**Interviewer:** The target is the tail assembly chaperone E/41/14-like protein from Actinomycetes: MLTLKITGDNGFDDEVTAKPRHVLLFERVSGIPFSQLEDGISMANLYQLGHLVMKMTHPDVTPMKLSEFEETFDVLPVGGEQEPDPGHAGA

The starting antibody Fv, numbered sequentially along each chain, is: VH: EVQLVQSGAEVKKPGESLKISCKGSGYTFTKHAMGWVRQMPGKGLEWMGDIYIALSKTYYSEKFKVQVTISADKSISTAYLQWSSLKASDTAMYYCARLQYHKTWFPAYWGQGTLVTVSS VL: DIVMTQTPLSLSVTPGQPASISCRSSQSLLDEYDTLTLHWYLQKPGQSPQLLIYEASNRNEGVPDRFSGSGSGTDFTLKISRVEAEDVGVYYCMQSNDKPLTFGQGTKVEIK

Backbone model:
Amino acid sequence: MLTLKITGDNGFDDEVTAKPRHVLLFERVSGIPFSQLEDGISMANLYQLGHLVMKMTHPDVTPMKLSEFEETFDVLPVGGEQEPDPGHAGA
Amino acid sequence: EVQLVQSGAEVKKPGESLKISCKGSGYTFTKHAMGWVRQMPGKGLEWMGDIYIALSKTYYSEKFKVQVTISADKSISTAYLQWSSLKASDTAMYYCARLQYHKTWFPAYWGQGTLVTVSS
Amino acid sequence: DIVMTQTPLSLSVTPGQPASISCRSSQSLLDEYDTLTLHWYLQKPGQSPQLLIYEASNRNEGVPDRFSGSGSGTDFTLKISRVEAEDVGVYYCMQSNDKPLTFGQGTKVEIK
Repeated sequence: MLTLKITGDNGFDDEVTAKPRHVLLFERVSGIPFSQLEDGISMANLYQLGHLVMKMTHPDVTPMKLSEFEETFDVLPVGGEQEPDPGHAGA
Repeated sequence: EVQLVQSGAEVKKPGESLKISCKGSGYTFTKHAMGWVRQMPGKGLEWMGDIYIALSKTYYSEKFKVQVTISADKSISTAYLQWSSLKASDTAMYYCARLQYHKTWFPAYWGQGTLVTVSS
Repeated sequence: DIVMTQTPLSLSVTPGQPASISCRSSQSLLDEYDTLTLHWYLQKPGQSPQLLIYEASNRNEGVPDRFSGSGSGTDFTLKISRVEAEDVGVYYCMQSNDKPLTFGQGTKVEIK
């Protein structure tokens, strides 16, 4: 199961867990297999999953449209608060 | 059981202010958005706007955005629709409607309506 | 705003006969999570609107099974298999796909 840290401009601040039925719906609507989620998820897909889970678990505090959610919430995977070190030789 | 009870009919003159109310009971007030709907005499239903009470966020139809204020008082489970200056064209029936969530939001419970008459 | 267009605007039906009301939206009402965001309401004479069908095809509690909803994308239909006297009123479709929420113009159903 995937757990997400979600914080919103409206003051929402909690961890939410994507249940298997949420992941199934995500696979159907996004076309992204569950195995791909375990191998690393793009930020766009992370926010889409976060929005889906928030609509299903906290609809009273979740914007209807993904675009508003993306503008007003931050989504991180549990344990993913640190960015990967990209190497310091670049740029 | 879920009930929405609206304030009584109003007879007003143009330029007067007005605040009508919708009291919700039988549910957790903050868990559901509340909408307001206008029905002009002999006309259809128009969505005016809604408030997500837990978010304290209000969404207006553009037509009504500067004409009315939608608000709520969580402590008494009451939503409000307010005009600062009524016009004769505001003569209508006004309904509150509690939005239900299943997979999307939709108005499922309706108040009895408040008739507002604005005439000189 | 999403424009909702109902046809017909008026319908006169012999009791016991079927009725069909069409609702067309200016854009798809299938949201990004595969939910059809189209709902049907009845306003009986002198009454508040009441929910009949939510999410295109789900009957609200207490709604008789002679009412059914169908459709997808931009084209939706409410059917009454056998119209009864208590079904008289104005029927509205309504979308919740995008803010502001919008209604169709209404279809007045009468008994002839």

**Designer:** All the structures and binding outcomes here are computed predictions, not measurements.

**Interviewer:** What does the first trial, light-chain Glu32→Ile in CDR-L1, do?

**Designer:** Predicted affinity decreases. Glutamate forms a salt bridge with target Lys65 and a hydrogen bond to the Leu66 backbone. Isoleucine's side chain can make neither, a likely cause, though the variant's pose is uncertain.

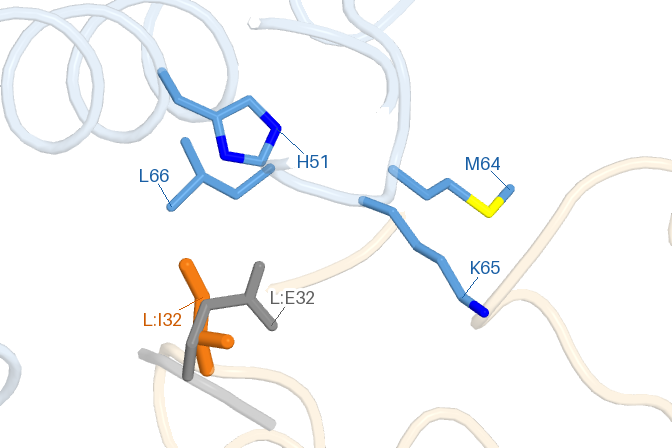
Light-chain Glu32→Ile, old side chain gray and new orange, with target His51, Met64, Lys65 and Leu66 in blue. These views use one predicted model apiece and draw its polar contacts as dashes; only those that persist from model to model count as bonds in the text.

**Interviewer:** And heavy-chain Tyr101→Asp, in CDR-H3?

**Designer:** It lowers predicted affinity. Tyrosine rests against target Lys55 and Pro59 and hydrogen-bonds to the Lys55 backbone. No reliable pose emerges, but a short carboxylate probably cannot replace the ring's broad surface.

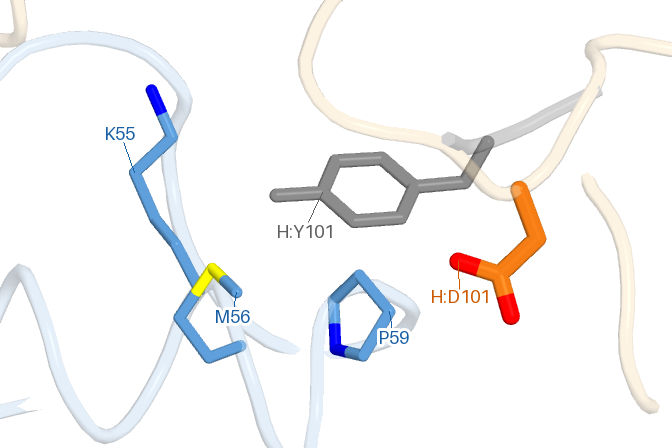
Heavy-chain Tyr101→Asp, overlaid on the earlier pose, with target Lys55, Met56 and Pro59.

**Interviewer:** What about light-chain Asp98→Gly, in CDR-L3?

**Designer:** Modelled affinity decreases. Aspartate lies against target Lys65. Glycine removes that side chain and may loosen the loop, although the new arrangement is unclear.

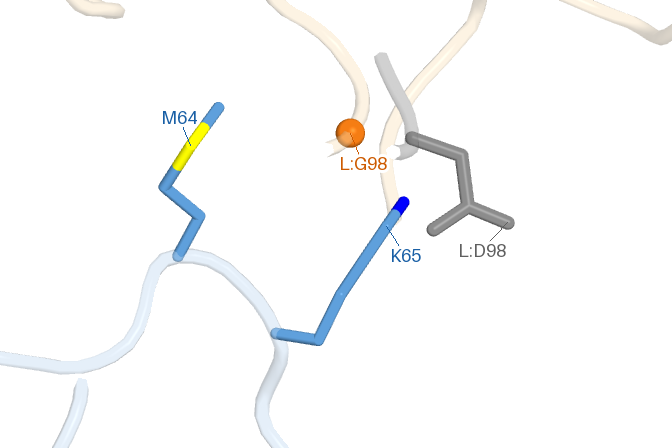
Light-chain Asp98→Gly beside target Met64 and Lys65.

**Interviewer:** How does light-chain Asp31→Asn, in CDR-L1, fare?

**Designer:** Predicted affinity falls. Aspartate pairs with the positive charge of target Lys55. The variant cannot be placed confidently, but asparagine is similar in size and neutral, which suggests the charge matters.

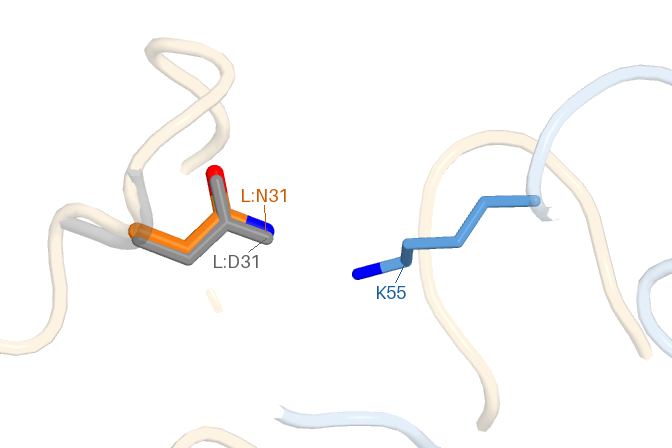
Light-chain Asp31→Asn, overlaid on the earlier pose, with target Lys55.

**Interviewer:** Suppose heavy-chain Tyr101→Val comes with light-chain Asn97→Gln.

**Designer:** Together they decrease predicted affinity, so the start remains the incumbent. Valine lacks the ring that meets target Lys55 and Pro59, while glutamine might disturb the backbone hydrogen bond between light-chain Asn97 and target Lys65. The pose is unreliable, and neither substitution can be singled out.

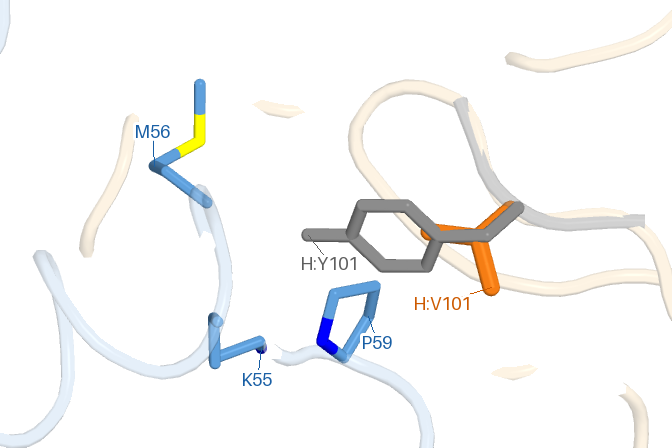
Heavy-chain Tyr101→Val, overlaid on the earlier pose, with target Lys55, Met56 and Pro59.

**Interviewer:** What happens with heavy-chain Leu55→Val, in CDR-H2?

**Designer:** Predicted affinity increases greatly, and this becomes the incumbent. Both residues sit against target loop residues Asn10 and Val61, so the contacts don't explain the gain. Perhaps the shorter, less flexible valine fits there more easily.

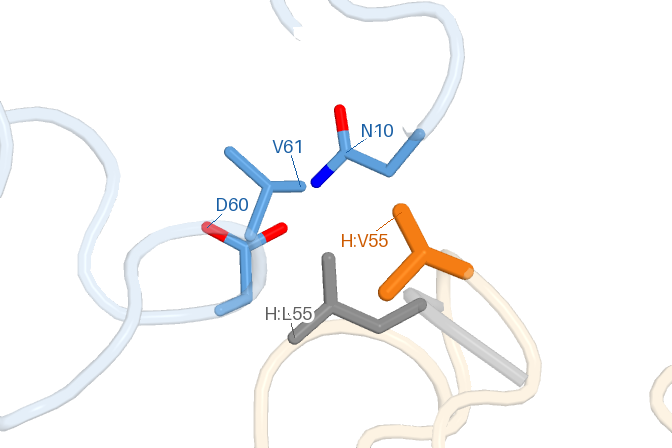
Heavy-chain Leu55→Val near target Asn10, Asp60 and Val61.

**Interviewer:** With that valine kept, what does heavy-chain Tyr52→Ile do in the same loop?

**Designer:** It decreases predicted affinity. Tyrosine grazes target Pro59, Asp60, Thr62 and Met64, whereas isoleucine only brushes Asp60. Heavy-chain Val55 also loses its contact with target Val61, and heavy-chain Trp105 with target Met64, so the ring may support its neighbours.

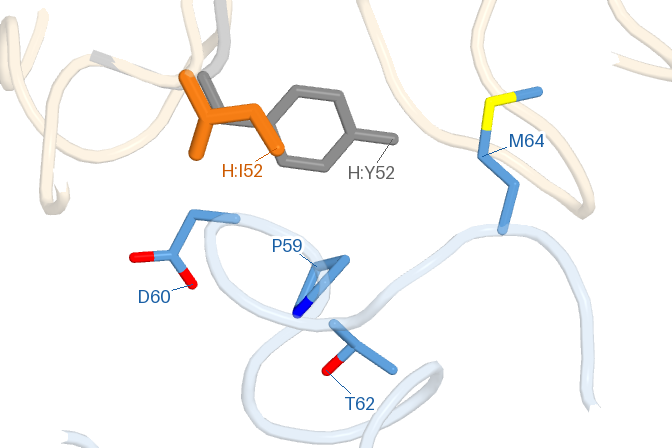
Heavy-chain Tyr52→Ile with target Pro59, Asp60, Thr62 and Met64.

**Interviewer:** And heavy-chain Tyr52→Arg?

**Designer:** Predicted affinity drops sharply. Yet arginine hydrogen-bonds to the backbone of target Pro59 and Thr62, and heavy-chain Lys57 gains a salt bridge to target Glu68. Those bonds may not repay losing the ring and shielding a charge from water.

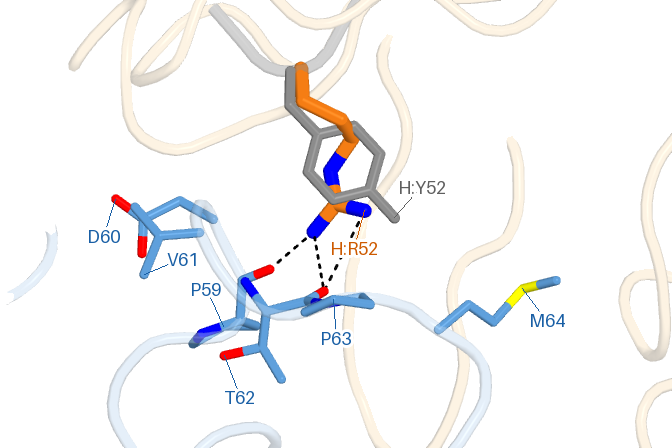
Heavy-chain Tyr52→Arg along the target loop from Pro59 to Met64.

**Interviewer:** How about heavy-chain Tyr52→Lys?

**Designer:** Again, a large decrease in predicted affinity. There is no dependable pose, but a flexible, charged chain is plausibly a poor replacement for a ring skimming the target loop.

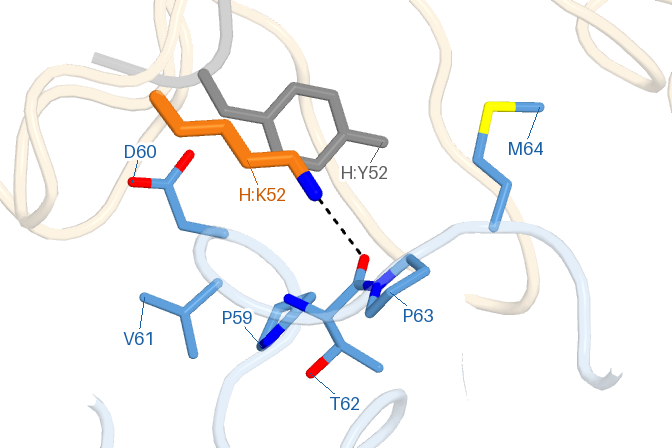
Heavy-chain Tyr52→Lys beside target residues Pro59 through Met64.

**Interviewer:** What if heavy-chain Tyr52→Lys is paired with heavy-chain Val55→Ile?

**Designer:** Computed affinity falls far below the incumbent's. Lysine hydrogen-bonds to the target Thr62 backbone, isoleucine keeps target Asn10 but loses Val61, and light-chain Asp98 no longer rests on target Lys65. Lysine alone is already very costly, so isoleucine's share is unclear.

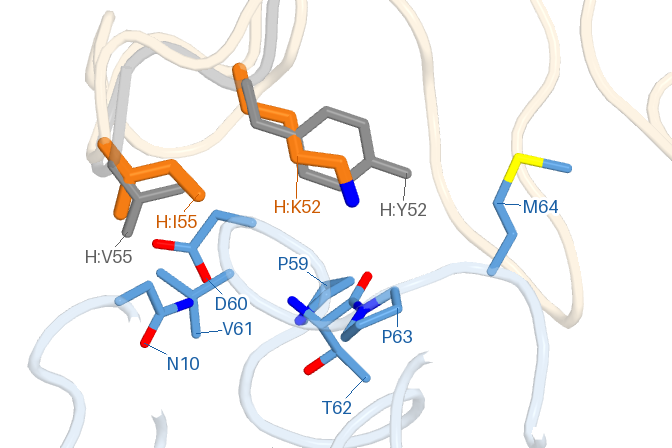
Heavy-chain Tyr52→Lys and Val55→Ile with target Asn10 and Pro59 through Met64.

**Interviewer:** What comes of light-chain Lys99→Met, in CDR-L3?

**Designer:** Predicted affinity decreases steeply. Either side chain contacts target Met64, but heavy-chain Trp105 loses that residue, and light-chain Asn97 loses its backbone hydrogen bond to target Lys65. The cost seems to be indirect.

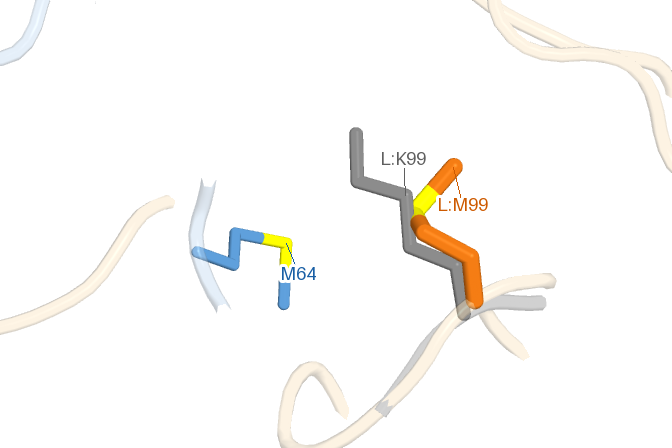
Light-chain Lys99→Met beside target Met64.

**Interviewer:** And light-chain Glu32→Phe?

**Designer:** The predicted loss of affinity is large. Like isoleucine, phenylalanine cannot reproduce glutamate's bonds to target Lys65 and Leu66. Its placement is uncertain, but both trials suggest this site prefers a polar partner.

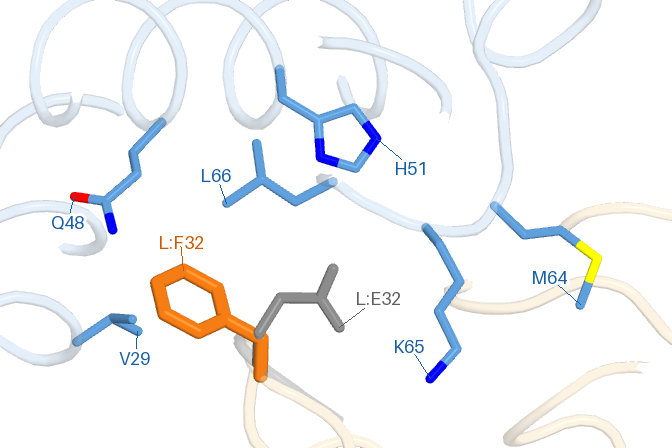
Light-chain Glu32→Phe with target residues including His51, Lys65 and Leu66.

**Interviewer:** Next door, what does light-chain Tyr33→Phe do?

**Designer:** It greatly decreases predicted affinity. Tyrosine lies against target helix residues His51, Leu52 and Lys55, and hydrogen-bonds to His51. Phenylalanine lacks only the hydroxyl, which implicates that bond, though no trustworthy pose confirms it.

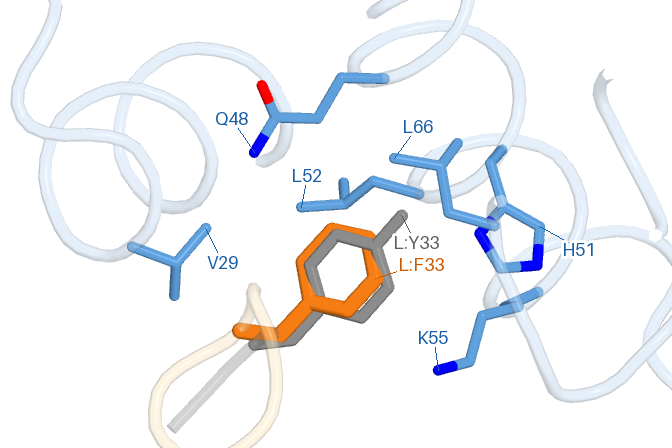
Light-chain Tyr33→Phe with target residues including His51, Leu52 and Lys55.

**Interviewer:** How do heavy-chain Tyr59→Phe and light-chain Asp34→Ala fare together?

**Designer:** Modelled affinity decreases sharply. The CDR-H2 tyrosine touches and hydrogen-bonds to target Glu68, while the CDR-L1 aspartate meets target Val29. Removing the hydroxyl or trimming the aspartate could be responsible, and the pose is too uncertain to tell.

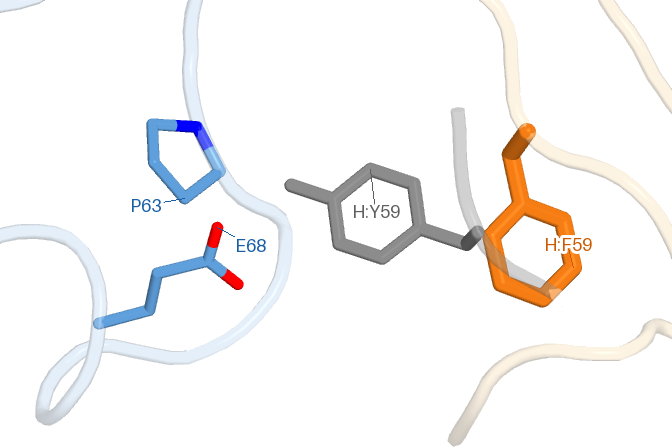
Heavy-chain Tyr59→Phe near target Pro63 and Glu68.

**Interviewer:** And heavy-chain Tyr59→Met alone?

**Designer:** That also brings a large decrease in predicted affinity. Methionine offers target Glu68 neither ring nor hydroxyl. The geometry is unresolved, but a lost hydrogen bond would fit both trials at this position.

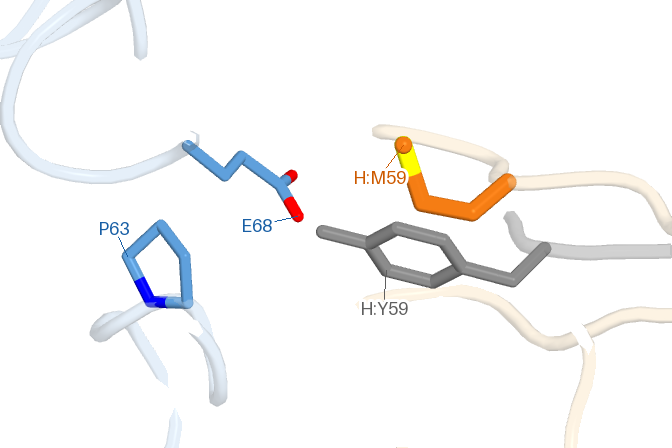
Heavy-chain Tyr59→Met near target Pro63 and Glu68.

**Interviewer:** What about light-chain Leu101→Phe, in CDR-L3?

**Designer:** Predicted affinity increases, and the substitution joins the incumbent. Leucine has no consistent target contact, while phenylalanine reaches target Met64. Aromatic rings pair well with methionine, which may explain the gain. Light-chain Asp98 also shifts from simple contact with target Lys65 to a salt bridge.

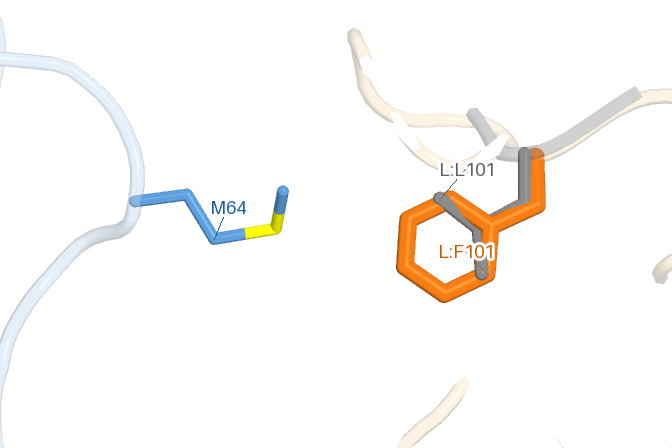
Light-chain Leu101→Phe beside target Met64.

**Interviewer:** What follows from heavy-chain Tyr101→Phe with light-chain Asp34→Leu?

**Designer:** The pair increases predicted affinity, and both are kept. The incumbent's tyrosine contacts target Lys55 and Pro59, and phenylalanine adds Met56. Leucine settles against target Val29, which aspartate now only grazes, and light-chain Asp31 regains its salt bridge to target Lys55. Better nonpolar matching seems likely, but neither substitution can take the credit alone.

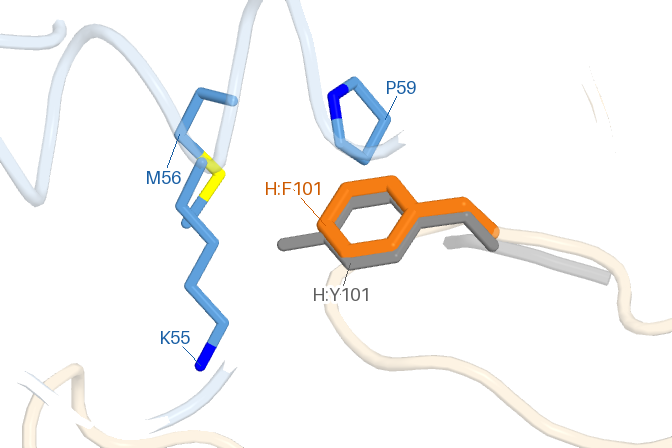
Heavy-chain Tyr101→Phe with target Lys55, Met56 and Pro59.

**Interviewer:** And heavy-chain Tyr52→Asp with light-chain Ser96→Thr?

**Designer:** Predicted affinity decreases, so the incumbent stands. Aspartate gives up tyrosine's faint contacts with the target loop, while threonine, like serine, just brushes target Met64. Heavy-chain Val55 loses target Val61, and heavy-chain Tyr59 loses its hold on target Glu68. Earlier trials point to the missing ring, though threonine may contribute.

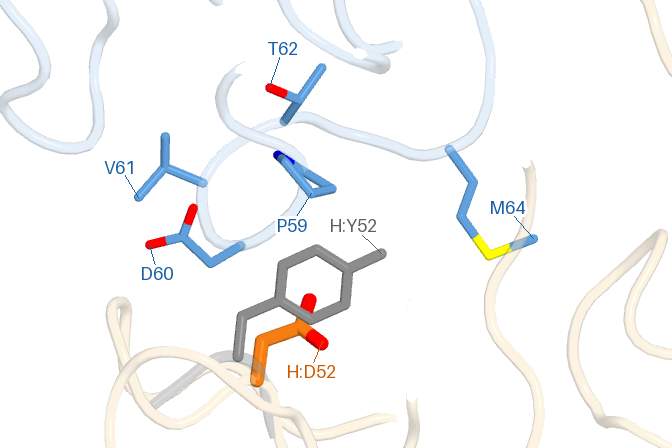
Heavy-chain Tyr52→Asp with target Pro59, Asp60, Val61, Thr62 and Met64.

**Interviewer:** Which design ranks best overall?

**Designer:** The one combining heavy-chain Leu55→Val and Tyr101→Phe with light-chain Asp34→Leu and Leu101→Phe. Its interface is confidently modelled, and its predicted affinity is far above the start's. The sequence is: VH: EVQLVQSGAEVKKPGESLKISCKGSGYTFTKHAMGWVRQMPGKGLEWMGDIYIAVSKTYYSEKFKVQVTISADKSISTAYLQWSSLKASDTAMYYCARLQFHKTWFPAYWGQGTLVTVSS VL: DIVMTQTPLSLSVTPGQPASISCRSSQSLLDEYLTLTLHWYLQKPGQSPQLLIYEASNRNEGVPDRFSGSGSGTDFTLKISRVEAEDVGVYYCMQSNDKPFTFGQGTKVEIK

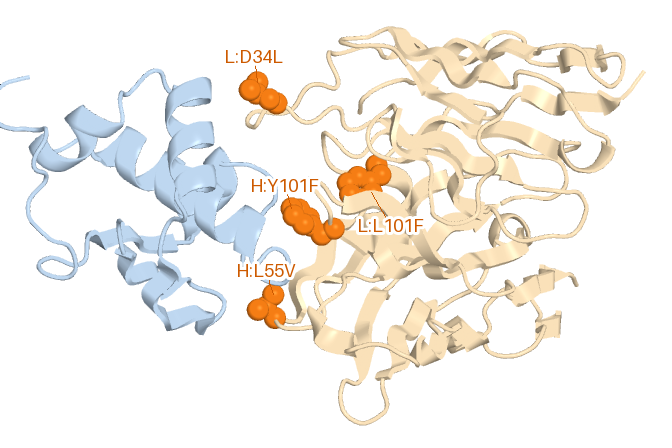
The final complex, target pale blue and binder pale orange, with side chains that differ from the start as orange spheres.

**Interviewer:** So what does this target want from a binder?

**Designer:** The predictions favor nonpolar side chains of suitable size: compact heavy-chain Val55 against target Asn10 and Val61, and aromatic light-chain Phe101 against target Met64, which heavy-chain Trp105 also contacts. Heavy-chain Phe101 and light-chain Leu34 are favored as a pair, covering target Lys55, Met56, Pro59 and Val29.

They also favor keeping the polar partners. Light-chain Asp31 and Asp98 pair with target Lys55 and Lys65, light-chain Glu32 bonds to the target Leu66 backbone, and heavy-chain Lys31, never varied, pairs with target Asp60. Light-chain Tyr33 and heavy-chain Tyr59 offer hydroxyls to target His51 and Glu68.

They disfavor stripping those acids or hydroxyls, putting methionine in place of light-chain Lys99, and exchanging heavy-chain Tyr52 for an aliphatic or charged residue, however faint its own contacts look.